The target was a bacterial four-helix bundle protein with this sequence: MTEGNKSKPITSFKDLVIWKTGKELAADIYRITQSFPQEERFGLTDQMRRTSVSIPSNIAEGFNRKYSTDYKKFLYMALGFCGELDTQLEIALMLRLTNPAQIQKVVEKISHESGMLRKLLEKIEASIKERKGLKQKTSFEAPGASPDQT

The starting binder was a nanobody of 123 residues: QVQLVETGGGLVQAGGSLRLSCVASGGTLSNYEVGWFRQAPGKERDFVAGIVWIIGLTYYQDSVKGRFTISRDNAKNTVYLQMNSLKPEDTAVYYCKAAVMRHFPGEGGSEVWGRGTLVTVSS

Folding the sequences together gives this model.
Amino acid sequence: MTEGNKSKPITSFKDLVIWKTGKELAADIYRITQSFPQEERFGLTDQMRRTSVSIPSNIAEGFNRKYSTDYKKFLYMALGFCGELDTQLEIALMLRLTNPAQIQKVVEKISHESGMLRKLLEKIEASIKERKGLKQKTSFEAPGASPDQT
Amino acid sequence: QVQLVETGGGLVQAGGSLRLSCVASGGTLSNYEVGWFRQAPGKERDFVAGIVWIIGLTYYQDSVKGRFTISRDNAKNTVYLQMNSLKPEDTAVYYCKAAVMRHFPGEGGSEVWGRGTLVTVSS
Repeated sequence: MTEGNKSKPITSFKDLVIWKTGKELAADIYRITQSFPQEERFGLTDQMRRTSVSIPSNIAEGFNRKYSTDYKKFLYMALGFCGELDTQLEIALMLRLTNPAQIQKVVEKISHESGMLRKLLEKIEASIKERKGLKQKTSFEAPGASPDQT
Repeated sequence: QVQLVETGGGLVQAGGSLRLSCVASGGTLSNYEVGWFRQAPGKERDFVAGIVWIIGLTYYQDSVKGRFTISRDNAKNTVYLQMNSLKPEDTAVYYCKAAVMRHFPGEGGSEVWGRGTLVTVSS
């Protein structure tokens, strides 16, 4: 490691709290669904596990993209999977595959993850809008005369 | 596409150990869940152990907990199954499976199986 680059903020998706929280969510879902009846192996168990892994996976993929518009797209997919996972937990409760005590902390963690994703998305969207506004101002700044002519 | 090859099967006495290897080629396993399944003669293929590659989460069928350990080697694109305290009931063809964990339309059924490796545990 060279001395020329000492200030390194977040340099890997693994440094992101949203990724770490997403990984924790997946581990929680695998634990919860371990007790589901075997007939759910290709049903709700499989769906919940896939959804939960998709959250950190989409965060990681978006982080590795060059463009903010791509990053935004993948973060929105991760946010969507948070909603899907929350819904799947509600369905699991309805079907008596789990109970509120077993999922209370996971539901809170999903809400926390969603909030963090929304905050990051707002920042990214604002940055994209700022770039578009700057680009339009640069194109527009050269008229030099009043636009009003009758 | 990812292709899987299992090795390490053989004949072993009860109480013995074997280590199975599943080597992947034609792609990385980073978006996959990889698992071991086994099929005894005349029986259905049963889950044994799995690992979710990106997060390193491992999980096991109750009958093998404490005796079997699944692990991975990222550099070799390989999944291992260490089988200790083997019993005659563990006799089966062992299969490696990789399934894509991505949630996209049309990808929910994307999975790859190896050809299997025979494990025989003599009493």

The site lay along the target's helices, and residues are numbered sequentially along each chain rather than by an antibody convention. The binder's CDR2 covered a largely nonpolar patch around target Ala27, Tyr30 and Val53, while its CDR3 reached a more mixed surface that included target Arg50, Ser54, Glu61, Met77 and Phe81. All structures and binding changes described here were computed, not measured.

Round 1 combined Ile55Phe in CDR2 with Gly108Ser in CDR3, and predicted affinity fell. Binder Ile55 had rested against target Lys23, whereas Gly108 had no stable contact. The variant could not be placed reliably on the target. A rigid ring may have fitted poorly where isoleucine sat, but the two substitutions could not be separated.

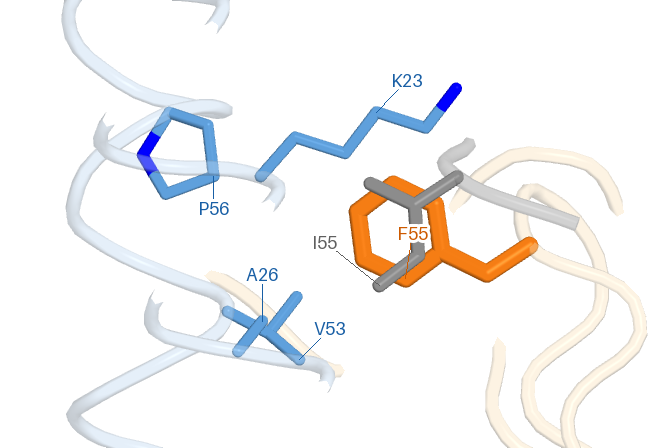
Ile55Phe near target Lys23, Ala26, Val53 and Pro56, with the old side chain in gray, the new one in orange and target residues in blue. Throughout, dashed lines are the polar contacts of just the one model drawn; the discussion ignores those that don't recur across predictions.

In round 2, Gly108Glu alone was predicted to be harmless, though no improvement, and the starting design was kept. Neither glycine nor glutamate made a lasting contact with the target. This tolerance cast suspicion on Phe55 in the previous round, although serine was never tested alone.

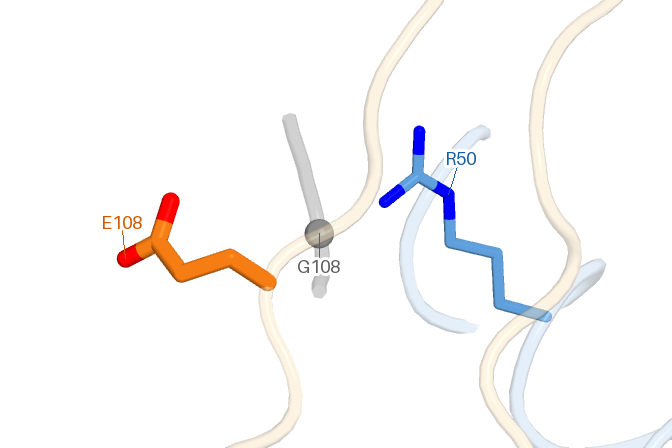
Gly108Glu and target Arg50.

Round 3 introduced Tyr59Trp in CDR2, with a strongly negative predicted effect. Binder Tyr59 had packed against target Tyr30, and with tryptophan no dependable binding mode emerged. Aromatic character was apparently not enough, perhaps because the fit relied on tyrosine's smaller ring or its hydroxyl.

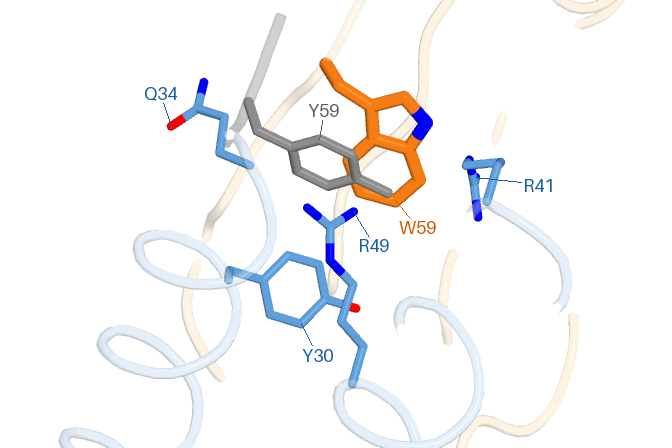
Tyr59Trp with target Tyr30, Gln34, Arg41 and Arg49.

The pairing of Ile55Tyr and Tyr59Pro in round 4 underperformed in silico. It replaced the binder side chains lying against target Lys23 and Tyr30, and left the complex uncertain. Either could have been responsible, since tyrosine added bulk while proline removed an aromatic ring and constrained the backbone.

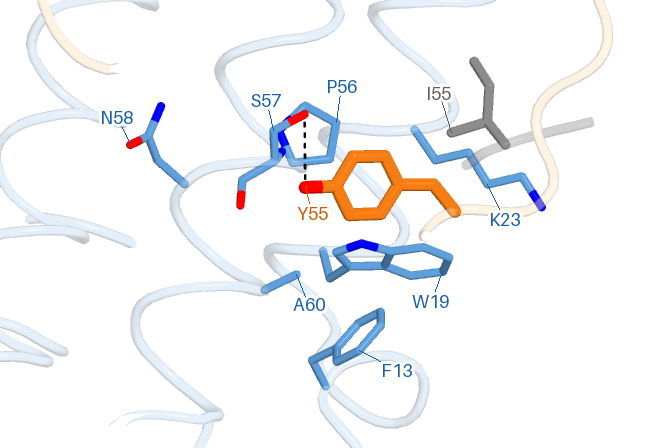
Ile55Tyr amid target residues including Trp19, Lys23, Pro56 and Ala60.

With Leu57Gly in round 5, predicted affinity fell sharply. This CDR2 leucine had covered target Ala27 and Tyr30, and the glycine variant found no convincing position on the target. Deleting the side chain probably sacrificed hydrophobic packing and may also have loosened the loop.

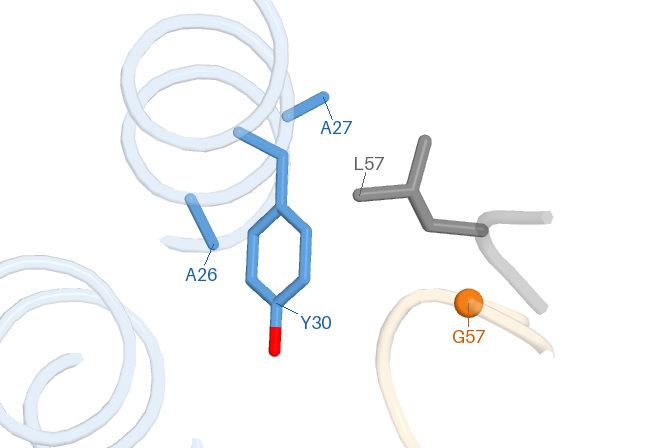
Leu57Gly beside target Ala26, Ala27 and Tyr30.

Round 6 tested Arg102Ile in CDR3, which was expected to give a much weaker binder. Binder Arg102 had formed a salt bridge with target Glu61, and without the arginine the placement was unreliable. A short, branched hydrocarbon plausibly lacked both the reach and the hydrogen-bonding groups for this polar part of the helix.

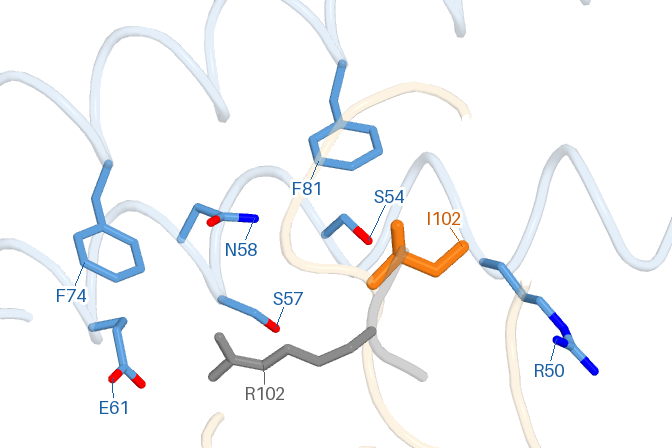
Arg102Ile among target residues including Ser54, Ser57, Asn58 and Glu61.

Leu57Val, in round 7, was predicted to be very harmful. The leucine's packing against target Ala27 and Tyr30 gave way to a poorly defined complex. Valine is also hydrophobic, but it is shorter and branches closer to the backbone, so the patch seemed to require a particular shape.

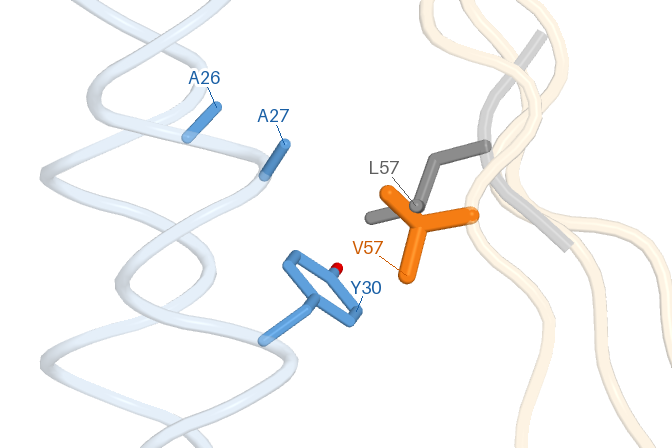
Leu57Val facing target Ala26, Ala27 and Tyr30.

In round 8, Phe104Gly in CDR3 raised predicted affinity, and the variant became the best design so far. Binder Phe104 had leaned on target Met77, and glycine kept no regular contact. However, the neighbouring binder His103 gained packing against target Thr51 and a backbone hydrogen bond with target Ser54. A smaller, more flexible residue may have let the loop settle in a way that outweighed the lost aromatic contact.

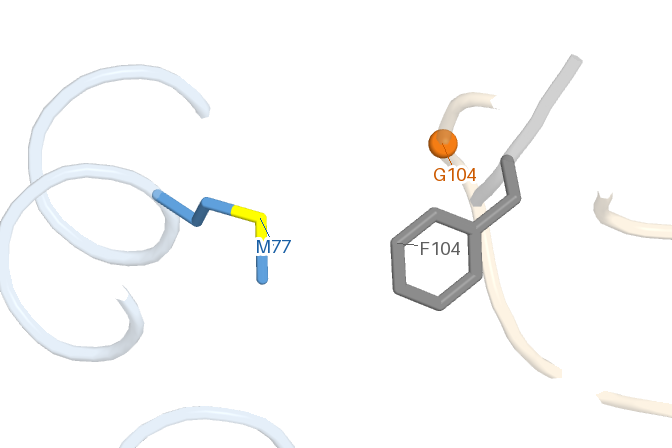
Phe104Gly and target Met77.

Round 9 added Leu57Asn to that design, and the variant underperformed badly in silico. No trustworthy arrangement replaced the leucine's contacts with target Ala27 and Tyr30. Asparagine has a broadly similar outline, but its polar amide was presumably a poor partner for a methyl group and an aromatic ring.

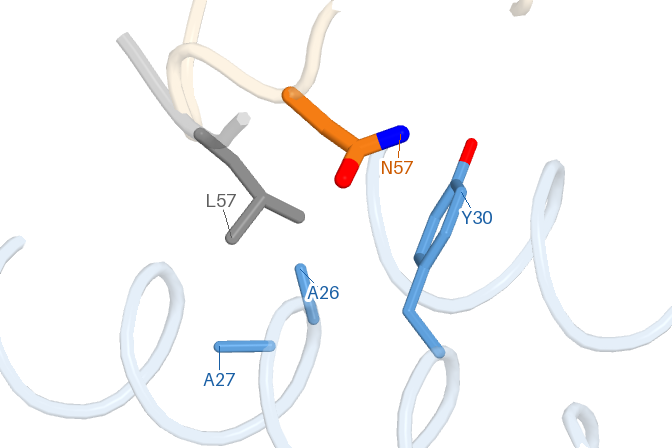
Leu57Asn next to target Ala26, Ala27 and Tyr30.

Round 10 made the CDR1 substitution Glu33Met, and predicted affinity dropped steeply. Binder Glu33 had hydrogen-bonded to target Tyr30 at the start but only grazed it in the best design so far, and the methionine variant had no well-defined binding mode. So faint a contact did not explain the loss, though an acidic group may have mattered here.

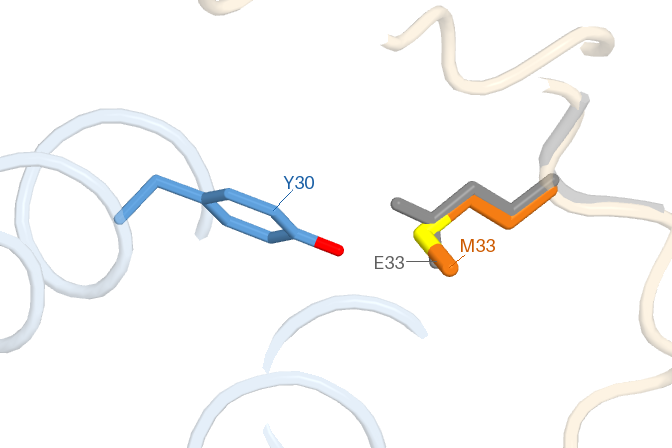
Glu33Met near target Tyr30, with the variant laid onto the earlier design's pose.

For Ile55Met with Gly104Asn in round 11, the predicted effect was negative. Binder Ile55 by then nestled against target Trp19, Lys23 and Pro56 and made a backbone hydrogen bond with that lysine, while Gly104 had no persistent contact. The variant's position on the target was uncertain. Methionine may have filled the niche less snugly, or asparagine may have restricted CDR3.

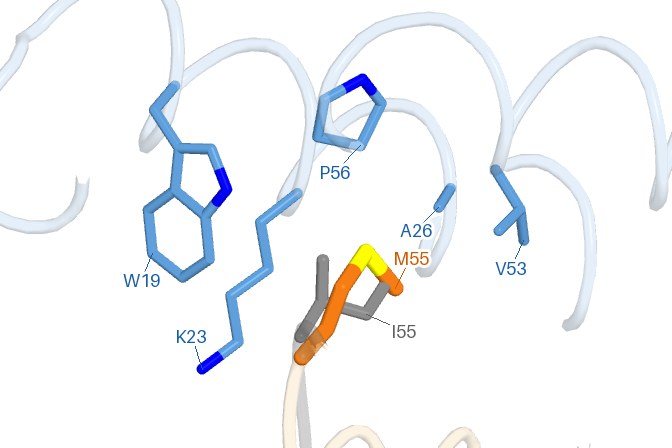
Ile55Met with target Trp19, Lys23, Ala26, Val53 and Pro56.

Round 12 brought together Glu33Asp and His103Arg, which outperformed the best design so far in silico and were both carried forward. Binder Asp33, like the glutamate, only brushed target Tyr30. Binder His103 had packed against target Arg50, Thr51 and Phe81, with a backbone hydrogen bond to Ser54. Arginine retained the Phe81 and Ser54 contacts and added a hydrogen bond to target Thr51, a backbone hydrogen bond with Asn58 and a salt bridge to Glu84. Its length and charge seemed well matched to an aromatic surface with an acid nearby, although neither substitution was tested alone.

Other contacts shifted as well. Binder Ile54 gained packing against target Phe13, and binder Ile55 lost its backbone hydrogen bond. Binder Arg102 exchanged its salt bridge for packing on target Ser57 and a hydrogen bond to Asn58, suggesting that its value went beyond a single charge pair.

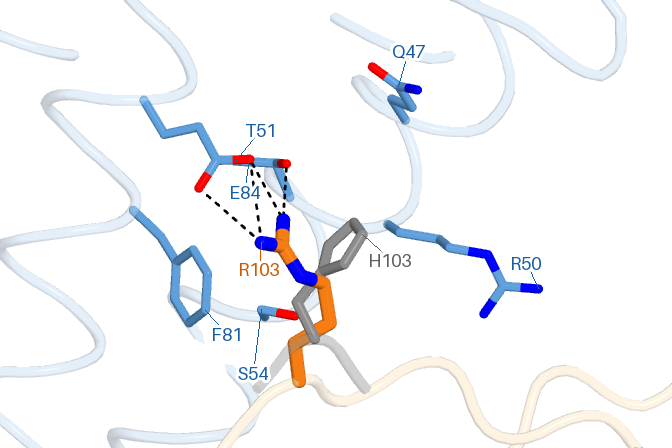
His103Arg among target residues including Thr51, Ser54, Phe81 and Glu84.

In round 13, Leu57Ile was expected to produce a weaker binder. Isoleucine still lay against target Ala27 and Tyr30, but binder Ile54 lost its contact with target Phe13. Moving the branch point may have nudged CDR2, consistent with a preference for leucine's exact shape.

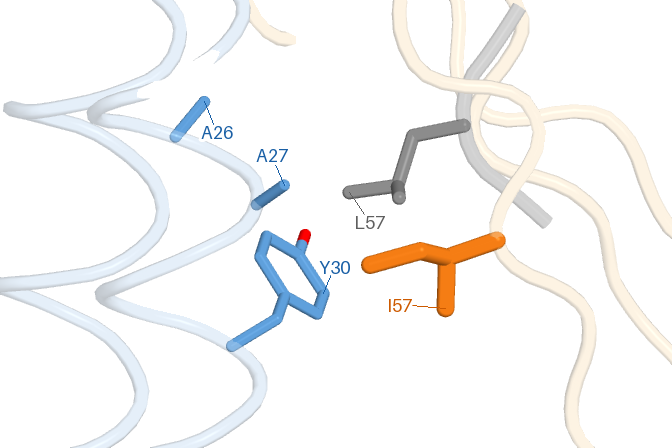
Leu57Ile against target Ala26, Ala27 and Tyr30.

Round 14 shortened two CDR2 side chains through Val52Ala and Ile55Val, and predicted affinity declined. Binder Val52 had touched target Tyr30 and Val53, whereas alanine reached only the tyrosine. Binder residue 55 moved from target Trp19, Lys23 and Pro56 to Ala26 and Ala27, and binder Ile54 parted from target Phe13. A new hydrogen bond between binder Asp33 and target Tyr30 apparently did not compensate for the altered packing, and neither substitution could be singled out.

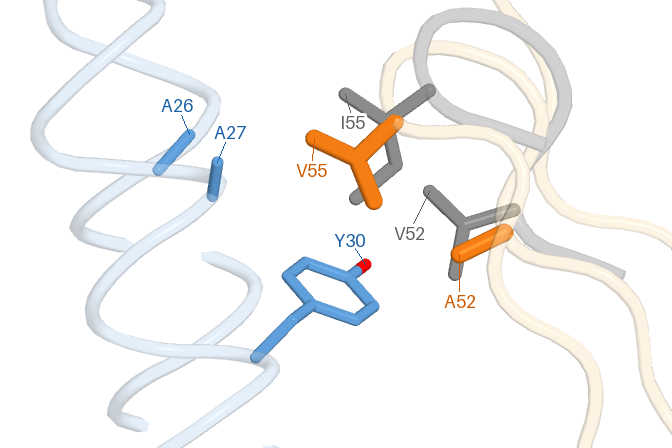
Ile55Val and Val52Ala near target Ala26, Ala27 and Tyr30, with the old binder laid onto the new pose.

Round 15 tested Glu111Asp in CDR3, which was predicted to be helpful and was retained. Binder Glu111 had no consistent target contact, and aspartate came only into marginal contact with target Arg50. The shorter acid may have sat more favorably near that positive charge, but the contacts offered little explanation.

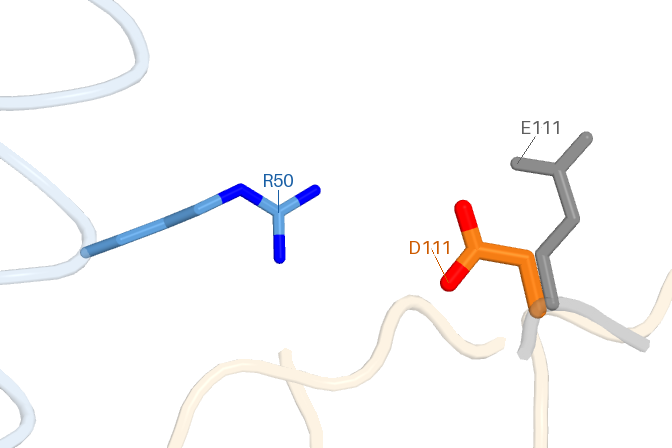
Glu111Asp and target Arg50.

The best design overall carried Glu33Asp, His103Arg, Phe104Gly and Glu111Asp. It was expected to be a much stronger binder than the starting nanobody, although its interface was modelled with only moderate confidence. Its sequence was: QVQLVETGGGLVQAGGSLRLSCVASGGTLSNYDVGWFRQAPGKERDFVAGIVWIIGLTYYQDSVKGRFTISRDNAKNTVYLQMNSLKPEDTAVYYCKAAVMRRGPGEGGSDVWGRGTLVTVSS

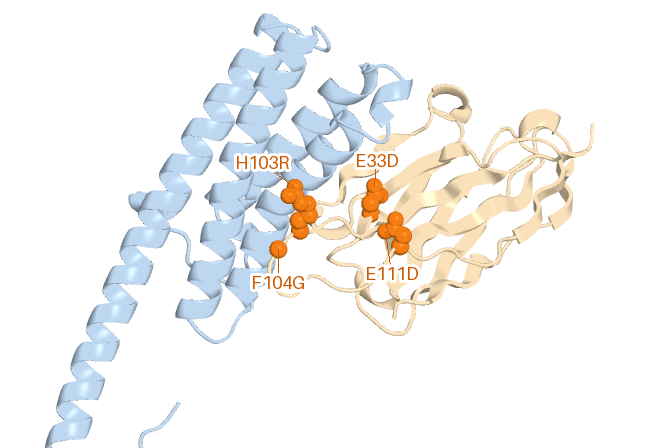
The whole final complex, with the target in pale blue, the binder in pale orange and side chains that differ from the start as orange spheres.

Against this target, the predictions favored a closely fitted hydrophobic CDR2. Binder Leu57 and Tyr59 lay against target Tyr30, with the leucine also covering Ala27. Every replacement at these positions was predicted to be harmful, even conservative ones. The favored design also kept binder Val52 against target Tyr30 and Val53, Ile54 against Phe13 and Ala60, and Ile55 against Trp19, Lys23 and Pro56. The evidence against changing binder positions 52 and 55 came only from paired substitutions, and position 54 was never varied.

In CDR3, the predictions favored long, basic side chains followed by a small, flexible residue. Binder Arg102 lay along target Ser57, Asn58 and Glu61, Arg103 spanned Phe81 and Glu84, and Gly104 replaced an aromatic ring. Around them, the untested binder Val100 and Met101 made backbone hydrogen bonds with target Arg50 and Ser54, and binder Pro105 packed against target Lys73, Phe74 and Met77. At the margins, the favored design had aspartate at binder positions 33 and 111, while position 108 tolerated glutamate. The changes to avoid were those that reshaped the CDR2 side chains or put a nonpolar residue at binder position 33 or 102.